The target is the major cold shock protein CspA from Bacillales.

Target sequence: MRHDIRGVCKIYDDVEGWGWISIEGEADVWVHFSSIQMDGFKSLTIGEAVSFDLEENPDLKEQSRRAVNVKKLAKFT

Starting nanobody, numbered sequentially along the chain: EVQLLESGGGEVQPGGSLRLSCAASGFTFSDYLFSWYRQAPGKQREWVSTILRAGVTAYAESVKGRFTISRDNAKNTLYLQMSSLRAEDTAVYYCATVESRRAGGLSASSMDYWGQGTLVTVKP

The two are predicted to dock like this:
Amino acid sequence: MRHDIRGVCKIYDDVEGWGWISIEGEADVWVHFSSIQMDGFKSLTIGEAVSFDLEENPDLKEQSRRAVNVKKLAKFT
Amino acid sequence: EVQLLESGGGEVQPGGSLRLSCAASGFTFSDYLFSWYRQAPGKQREWVSTILRAGVTAYAESVKGRFTISRDNAKNTLYLQMSSLRAEDTAVYYCATVESRRAGGLSASSMDYWGQGTLVTVKP
């Protein structure tokens, strides 16, 4: 498992509770609402910067690249 | 037999508009997410836009605000409305799809079915 990866929310479906995070130069990473570290209704906004741990399981036929411990990153100025 | 058939491409002046269509058959349209990709001569195929089952949309930064993806589940048709077209939008445009439950990402390699492409040319 790779730790402390940074990415950007590419798309997220609040109804189904999952979406994809983009990483520069890599394939997209699937995110499920249960892996988002926040209070209340768990969701991501398109364009939002996040950090996460990347779980890769080549034995999975679907969604083999998954984000866990997803944290929204504060905007820096 | 799964089929995706693009149409609506053509030649247009800078600043013009086109609407692409992608007619789908051979599967339950509403179970699928759909994406548009494009490939300019000598370049890699790039992601343009995606629409999910519930109608959530996302766009590549280069087309945001100019292109609108939509779907009509009753007609089994995907659309791409393109506005404010620029020379850099010249490419062959492809629709592609994968069952939402099976999607591994929104890159071209994650798609199961592809259309043949429709050419969009933006004249200088």

The structures and binding effects described here are all computed predictions, not measurements.

The first variant is Leu52Thr, in the nanobody's CDR2 loop, where leucine rests against the target's Ile11 and Asp13. The swap is expected to leave binding about the same, so the starting design remains the running best. Threonine keeps both contacts and adds a hydrogen bond to Asp13, while the binder's Ala54 meets the target's Val15. The new bond may only make up for the loss of leucine's larger nonpolar surface.

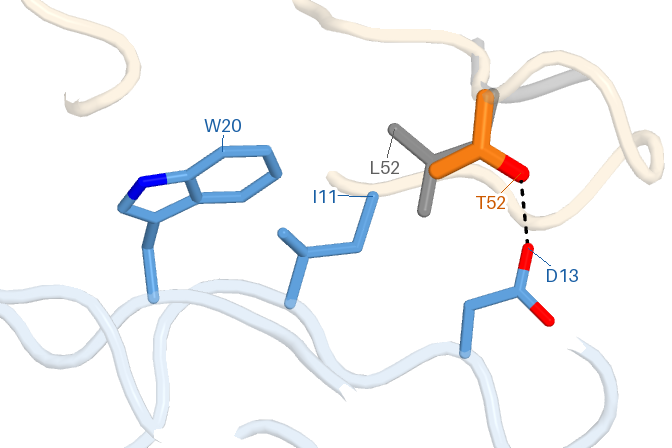
Leu52Thr beside the target's Ile11, Asp13 and Trp20, with the old side chain gray, the new one orange and target residues blue. Dashes in these pictures mark polar contacts in a single prediction; only those that persist from model to model count as bonds in the text.

Two positions along, Ala54Asn replaces an alanine that only grazes the target's Asp13. No real change in binding is expected, and alanine stays. Asparagine forms a hydrogen bond to Asp13, but the binder's Val56 loses its contact with that residue, so the two effects may cancel.

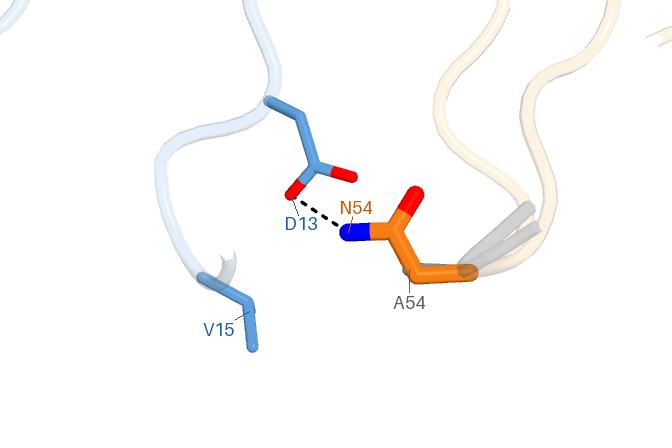
Ala54Asn with the target's Asp13 and Val15.

The next variant pairs Ala54Ser with Val56Lys, which replaces a CDR2 valine lying against the target's Ile11 and Asp13. It is expected to be a stronger binder and becomes the running best. Ser54 hydrogen-bonds to Asp13, while Lys56 lies along the target's Ile11 and Tyr12 and bonds to the Tyr12 backbone. The binder's Leu52 and Ala103 also gain contacts with the target's Trp20. Hydrogen-bond donors plausibly suit this acidic stretch, though the variant cannot tell us which swap matters.

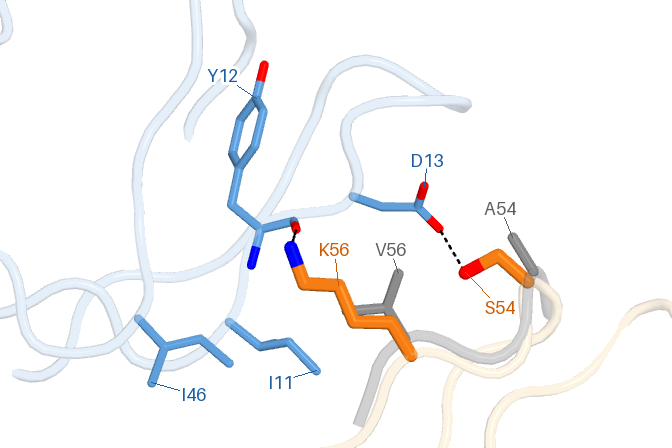
Ala54Ser and Val56Lys with the target's Ile11, Tyr12, Asp13 and Ile46.

Lys56Asp reverses the charge of the lysine that now touches the target's Ile11 and Tyr12. This is expected to hurt badly, and the modelled nanobody no longer has a reliable position on the target. A likely cause is repulsion from the target's nearby Asp13 and Asp14.

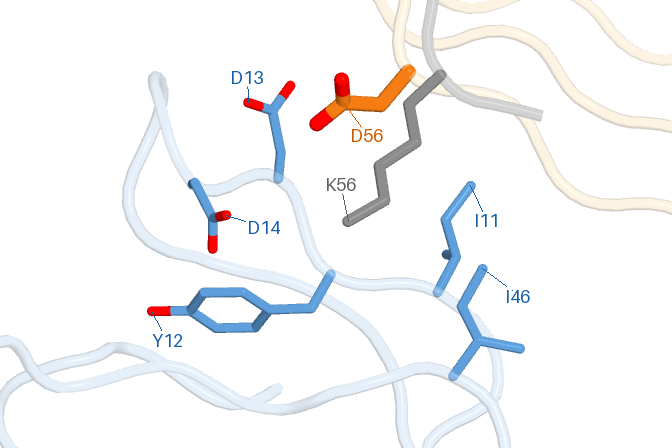
Lys56Asp near the target's Ile11, Tyr12, Asp13 and Asp14.

Over in CDR3, Ala103Trp changes an alanine that sits on the target's Trp20 and makes backbone hydrogen bonds to Trp20 and Gln63. The variant is expected to be a weaker binder than the running best. The new ring lies against the target's Ser64, Arg65 and Arg66 instead, and the binder's Arg101 and Arg102 let go of the target's Gln63 and Glu62. Tryptophan seems too large for alanine's place, displacing its neighbors as it finds room.

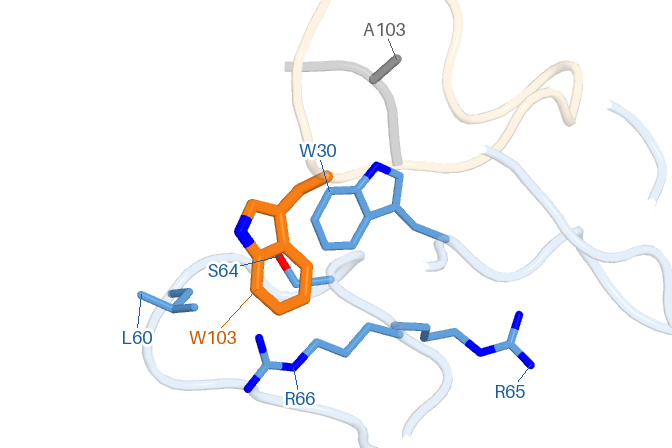
Ala103Trp with the target's Ser64, Arg65 and Arg66, the old binder laid onto the new pose.

Leu106Phe alters a CDR3 leucine nestled among the target's Lys10, Ile11 and Trp20, its backbone bonded to the target's Asp28. The swap is expected to hurt, and no trustworthy bound arrangement emerges. Both side chains are hydrophobic, so the trouble is probably shape: a broad, rigid ring may not fit where a branched chain does.

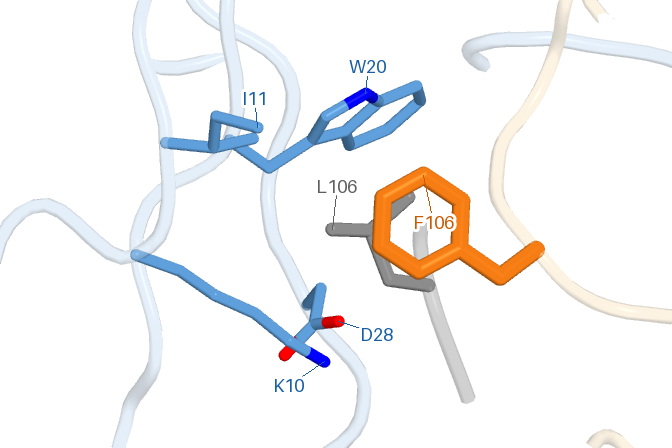
Leu106Phe among the target's Lys10, Ile11, Trp20 and Asp28.

Next door, Gly105Tyr adds a side chain where glycine only brushes the target's Trp20 and Asp28. A weaker binder is expected. The nanobody shifts, and the Tyr105 backbone bonds to the target's Gln63. Some contacts appear, including a salt bridge from Lys56 to the target's Asp14, but CDR2 gives up others with the target's Ile11, Asp13 and Trp20. Glycine's small size or flexibility may be what allows the earlier fit.

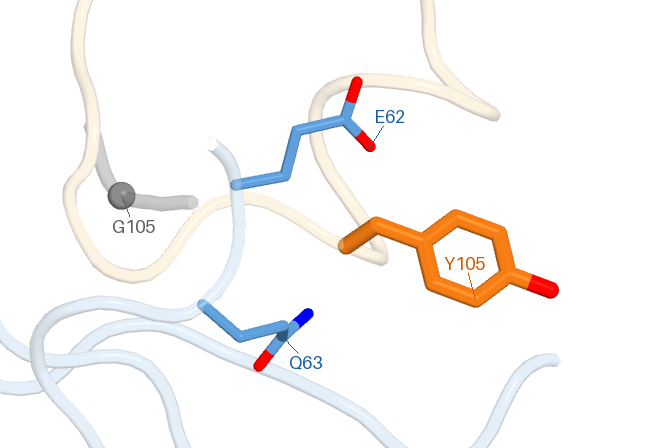
Gly105Tyr with the target's Glu62 and Gln63, the old binder laid onto the new pose.

Back in CDR2, Arg53Asp replaces an arginine that forms a salt bridge with the target's Glu16. This is expected to hurt. The bridge disappears and the aspartate sits close to the target's Asp13, so an attraction has probably been traded for a repulsion.

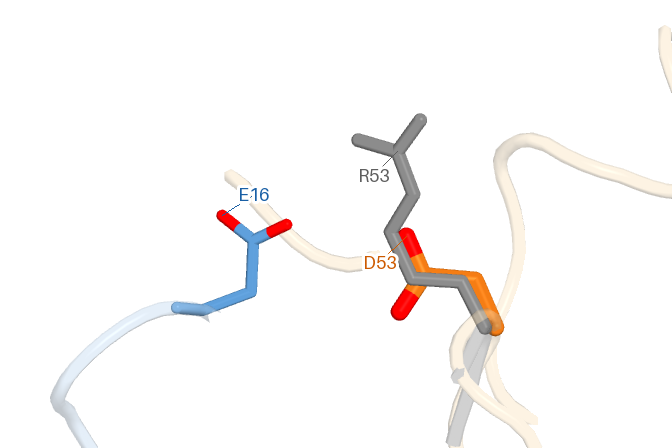
Arg53Asp and the target's Glu16.

Ala58Leu and Gly104Val come together. In the running best, Ala58 of CDR2 touches the target's Ile11, and Gly104 of CDR3 makes a backbone hydrogen bond to the target's Trp20. The variant is expected to be a much weaker binder, and it cannot be placed on the target with any certainty. Either larger side chain could crowd the interface, and valine could also restrict the loop's backbone, but the blame cannot be divided.

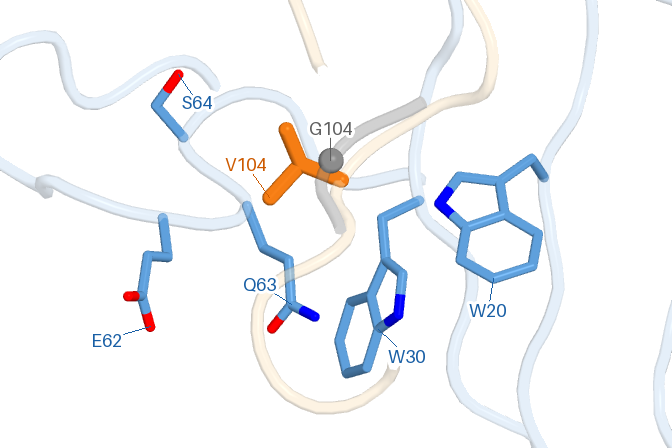
Gly104Val with the target's Trp20, Trp30 and Gln63, the variant laid onto the earlier design's pose.

Ser110Asp changes a CDR3 serine that has no lasting contact with the target. It is expected to help, and it joins the running best. The aspartate lies near the target's Asp28, a like charge, and the salt bridge to the target's Glu62 passes from the binder's Arg102 to Arg101. These contacts do not explain the gain.

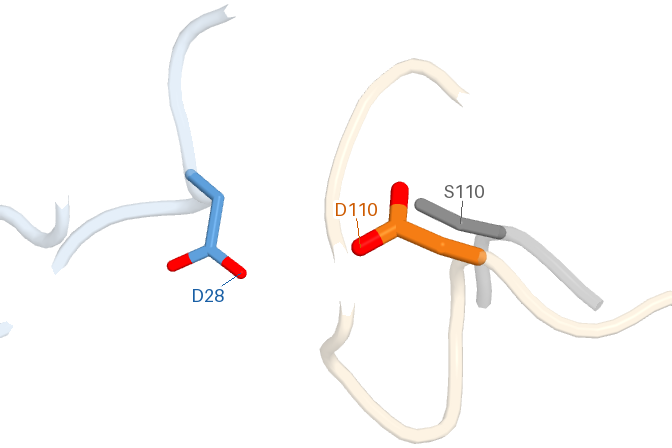
Ser110Asp and the target's Asp28.

Ala103Tyr returns to the CDR3 alanine that sits on the target's Trp20 and bonds through its backbone to Trp20 and Gln63. The result is expected to be a far weaker binder. Tyrosine leans on the target's Glu62 instead, and the binder's Arg101 and Arg102 lose contacts with Gln63 and Glu62. The loop picks up others with the target's Lys10, Asp28 and Trp30, apparently without making up the loss. As with tryptophan, bulk is the likely problem.

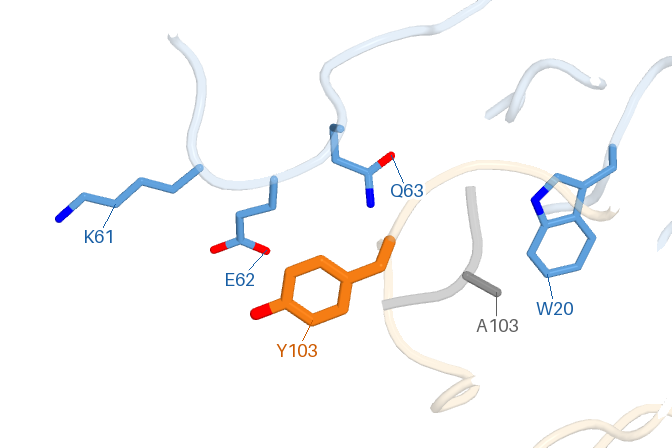
Ala103Tyr with the target's Trp20, Lys61, Glu62 and Gln63.

Leu52Thr is now made in a design carrying Ser54, Lys56 and Asp110, where the leucine touches the target's Ile11, Asp13 and Trp20. Here it is expected to help, giving a new running best. Threonine again contacts Ile11 and hydrogen-bonds to Asp13. Around it, Ser54 reaches the target's Val15, and Lys56 exchanges its bond to the target's Tyr12 for contact with Asp13 and a salt bridge to Asp14. In CDR3, Arg101 loses its salt bridge and Gly104 its backbone bond. Since the same swap was neutral earlier, its value seems to depend on the other residues present, perhaps because CDR2 can now settle differently.

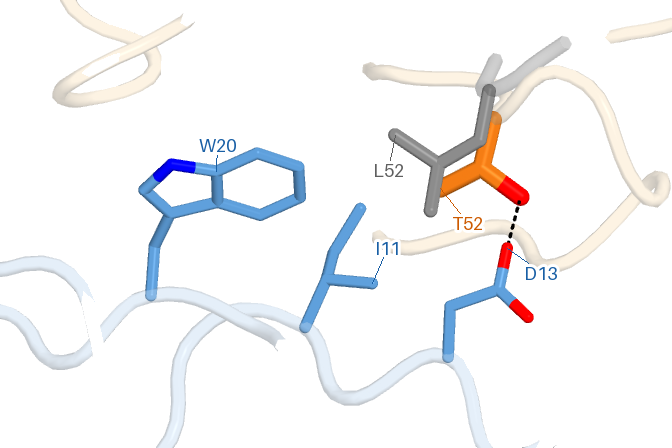
Leu52Thr with the target's Ile11, Asp13 and Trp20.

Ser107Thr adds a methyl group to a CDR3 serine whose backbone hydrogen-bonds to the target's Asp28. It is expected neither to help nor to hurt, and serine stays. Threonine keeps the bond and also rests against Asp28. A bond made by the backbone is probably indifferent to so modest a change of side chain.

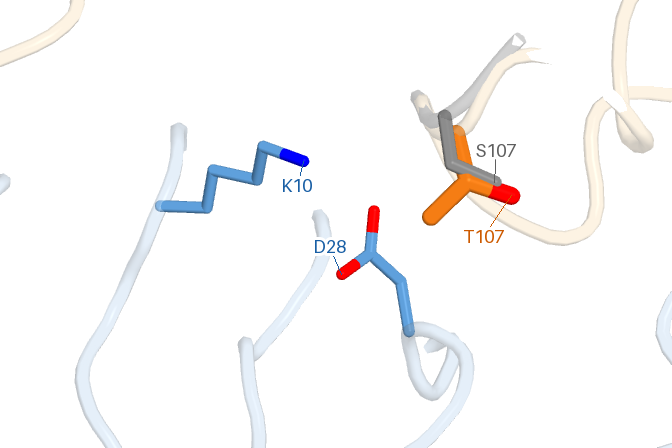
Ser107Thr beside the target's Lys10 and Asp28.

Ser54Asp puts a charge where serine hydrogen-bonds to the target's Asp13 and touches Val15. A much weaker binder is expected. Aspartate touches both residues, but the hydrogen bond is gone and its carboxylate sits near those of the target's Asp13 and Glu16. The similarly sized asparagine was tolerated in the starting design, which points to charge as the cause.

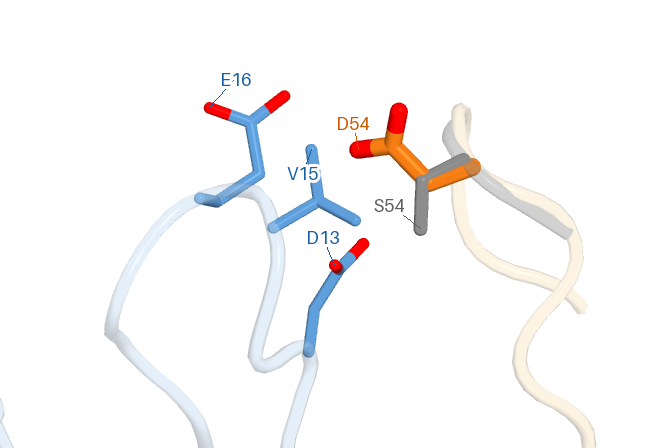
Ser54Asp with the target's Asp13, Val15 and Glu16.

Another variant combines Lys56Asp with Ser107Ala. The lysine touches the target's Asp13 and pairs with Asp14, while the serine's backbone bonds to the target's Asp28. Together the swaps are expected to hurt severely. Asp56 ends up near the like charge of Asp13, and Ala107 only skims the target's Lys10 and Asp28. Given its earlier effect alone, Lys56Asp is the likelier culprit, though Ser107Ala may contribute.

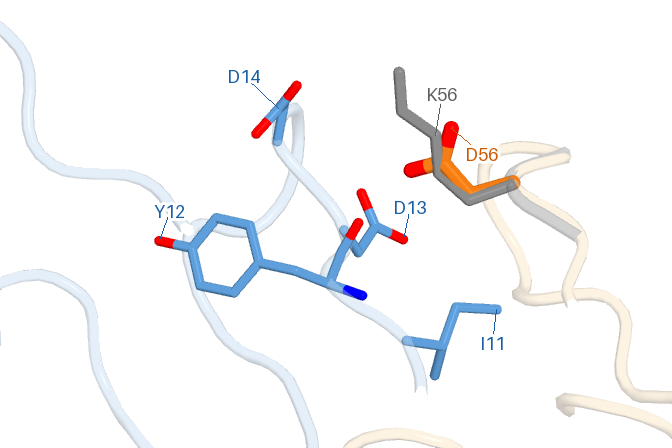
Lys56Asp with the target's Ile11, Tyr12, Asp13 and Asp14.

Lys56Val puts the starting residue back in place of the lysine that contacts the target's Asp13 and Asp14. Binding is expected to be essentially unchanged, and the running best keeps lysine. Valine still touches Asp13 but cannot form the salt bridge. That bridge may therefore be worth little, as often happens when charged groups must give up water to pair.

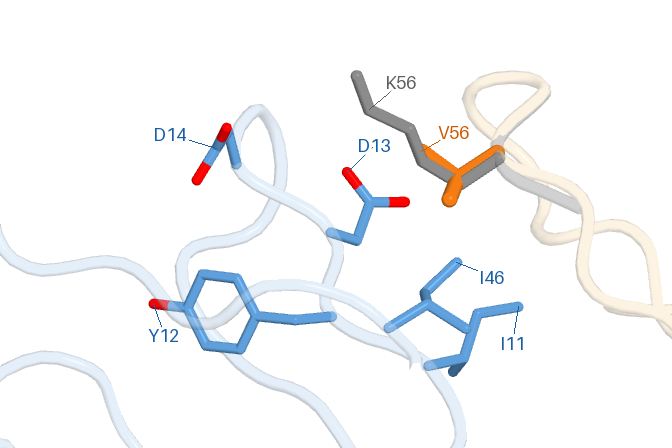
Lys56Val near the target's Ile11, Tyr12, Asp13 and Asp14.

Ser54Ala and Leu106Ile change both loops at once. The serine contacts the target's Asp13 and Val15, and the leucine sits among the target's Lys10, Ile11 and Trp20. This variant is expected to be a weaker binder. Ala54 keeps the Val15 contact but loses the hydrogen bond to Asp13. Ile106 retains all of leucine's partners, and the binder's Gly104 and Ser107 gain bonds to Trp20 and Lys10. The missing hydroxyl is a plausible cause, but isoleucine's different branching could matter too.

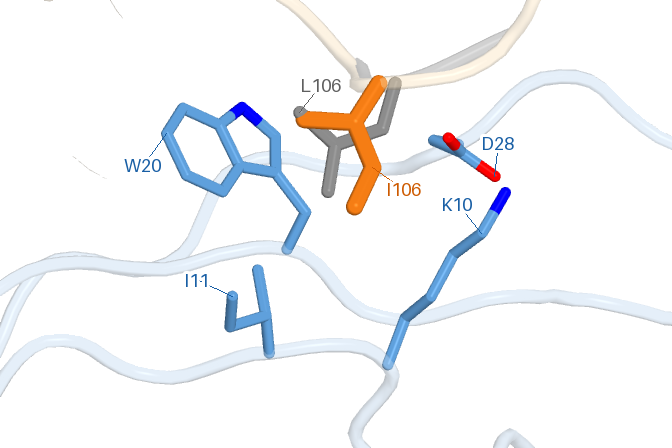
Leu106Ile among the target's Lys10, Ile11, Trp20 and Asp28.

Thr52Asp replaces the threonine that touches the target's Ile11 and hydrogen-bonds to Asp13. It is expected to hurt a great deal, and no dependable model of the complex results. Aspartate normally cannot donate that bond, and it would probably repel Asp13 while offering Ile11 little nonpolar surface.

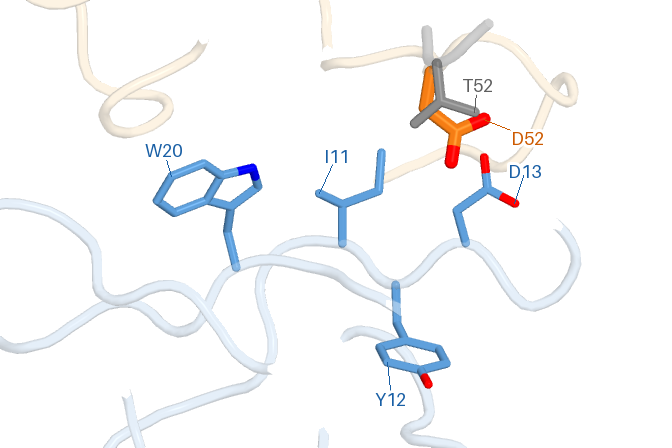
Thr52Asp with the target's Ile11, Tyr12, Asp13 and Trp20.

Lys56Arg exchanges one positive side chain for another where lysine meets the target's Asp13 and Asp14. The variant is expected to bind about as well as the running best, so lysine stays. Arginine preserves the Asp13 contact and the salt bridge, and also reaches the target's Ile11. With valine, lysine and arginine all comparable, avoiding a negative charge seems to matter more here than supplying a positive one.

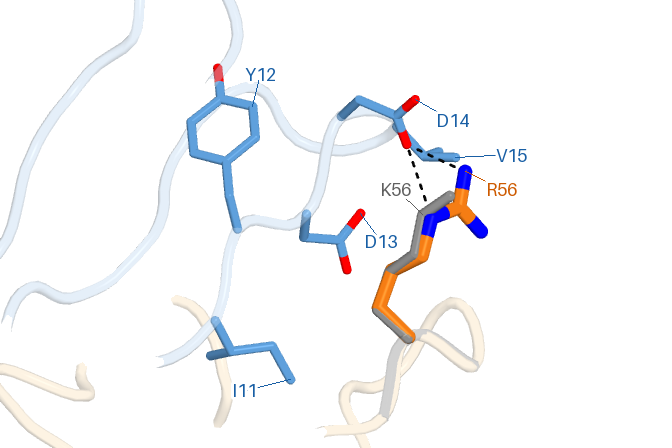
Lys56Arg with the target's Ile11, Asp13 and Asp14.

The best design overall carries Leu52Thr, Ala54Ser, Val56Lys and Ser110Asp. It is expected to be a much stronger binder than the starting nanobody, although its interface is predicted with only moderate confidence.

Its sequence: EVQLLESGGGEVQPGGSLRLSCAASGFTFSDYLFSWYRQAPGKQREWVSTITRSGKTAYAESVKGRFTISRDNAKNTLYLQMSSLRAEDTAVYYCATVESRRAGGLSASDMDYWGQGTLVTVKP

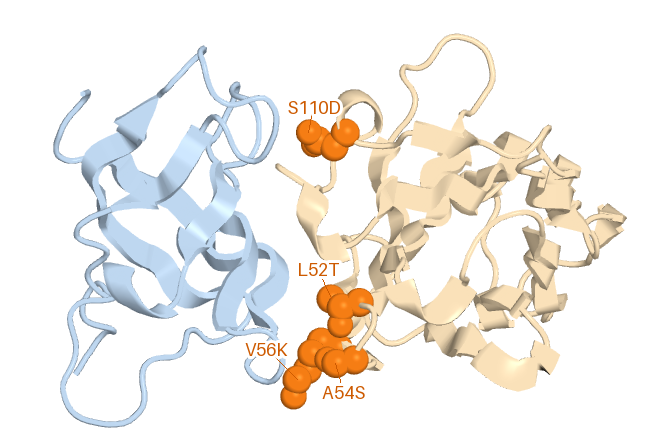
The whole final complex, with the target pale blue, the binder pale orange and side chains that differ from the start as orange spheres.

In CDR2, the predictions favor side chains that complement the target's acidic Asp13, Asp14 and Glu16 while staying in touch with Ile11. That means small hydroxyl-bearing residues together at binder positions 52 and 54, both bonding to Asp13, and arginine at 53 to pair with Glu16. Position 56 accepts valine, lysine or arginine. Aspartate is expected to hurt at every one of these four positions.

In CDR3, the predictions favor a close fit around the target's Trp20, which the binder's Leu33 also touches. Alanine suits position 103, glycine 105 and leucine 106, while the loop's backbone bonds to the target's Trp20, Asp28 and Gln63. Aromatic rings are best avoided at those three positions, as is enlarging Ala58 and Gly104 together. Aspartate is favored at binder position 110, for reasons the contacts leave unclear, so the predicted penalty for negative charge belongs specifically to the CDR2 face that meets the target's acidic patch.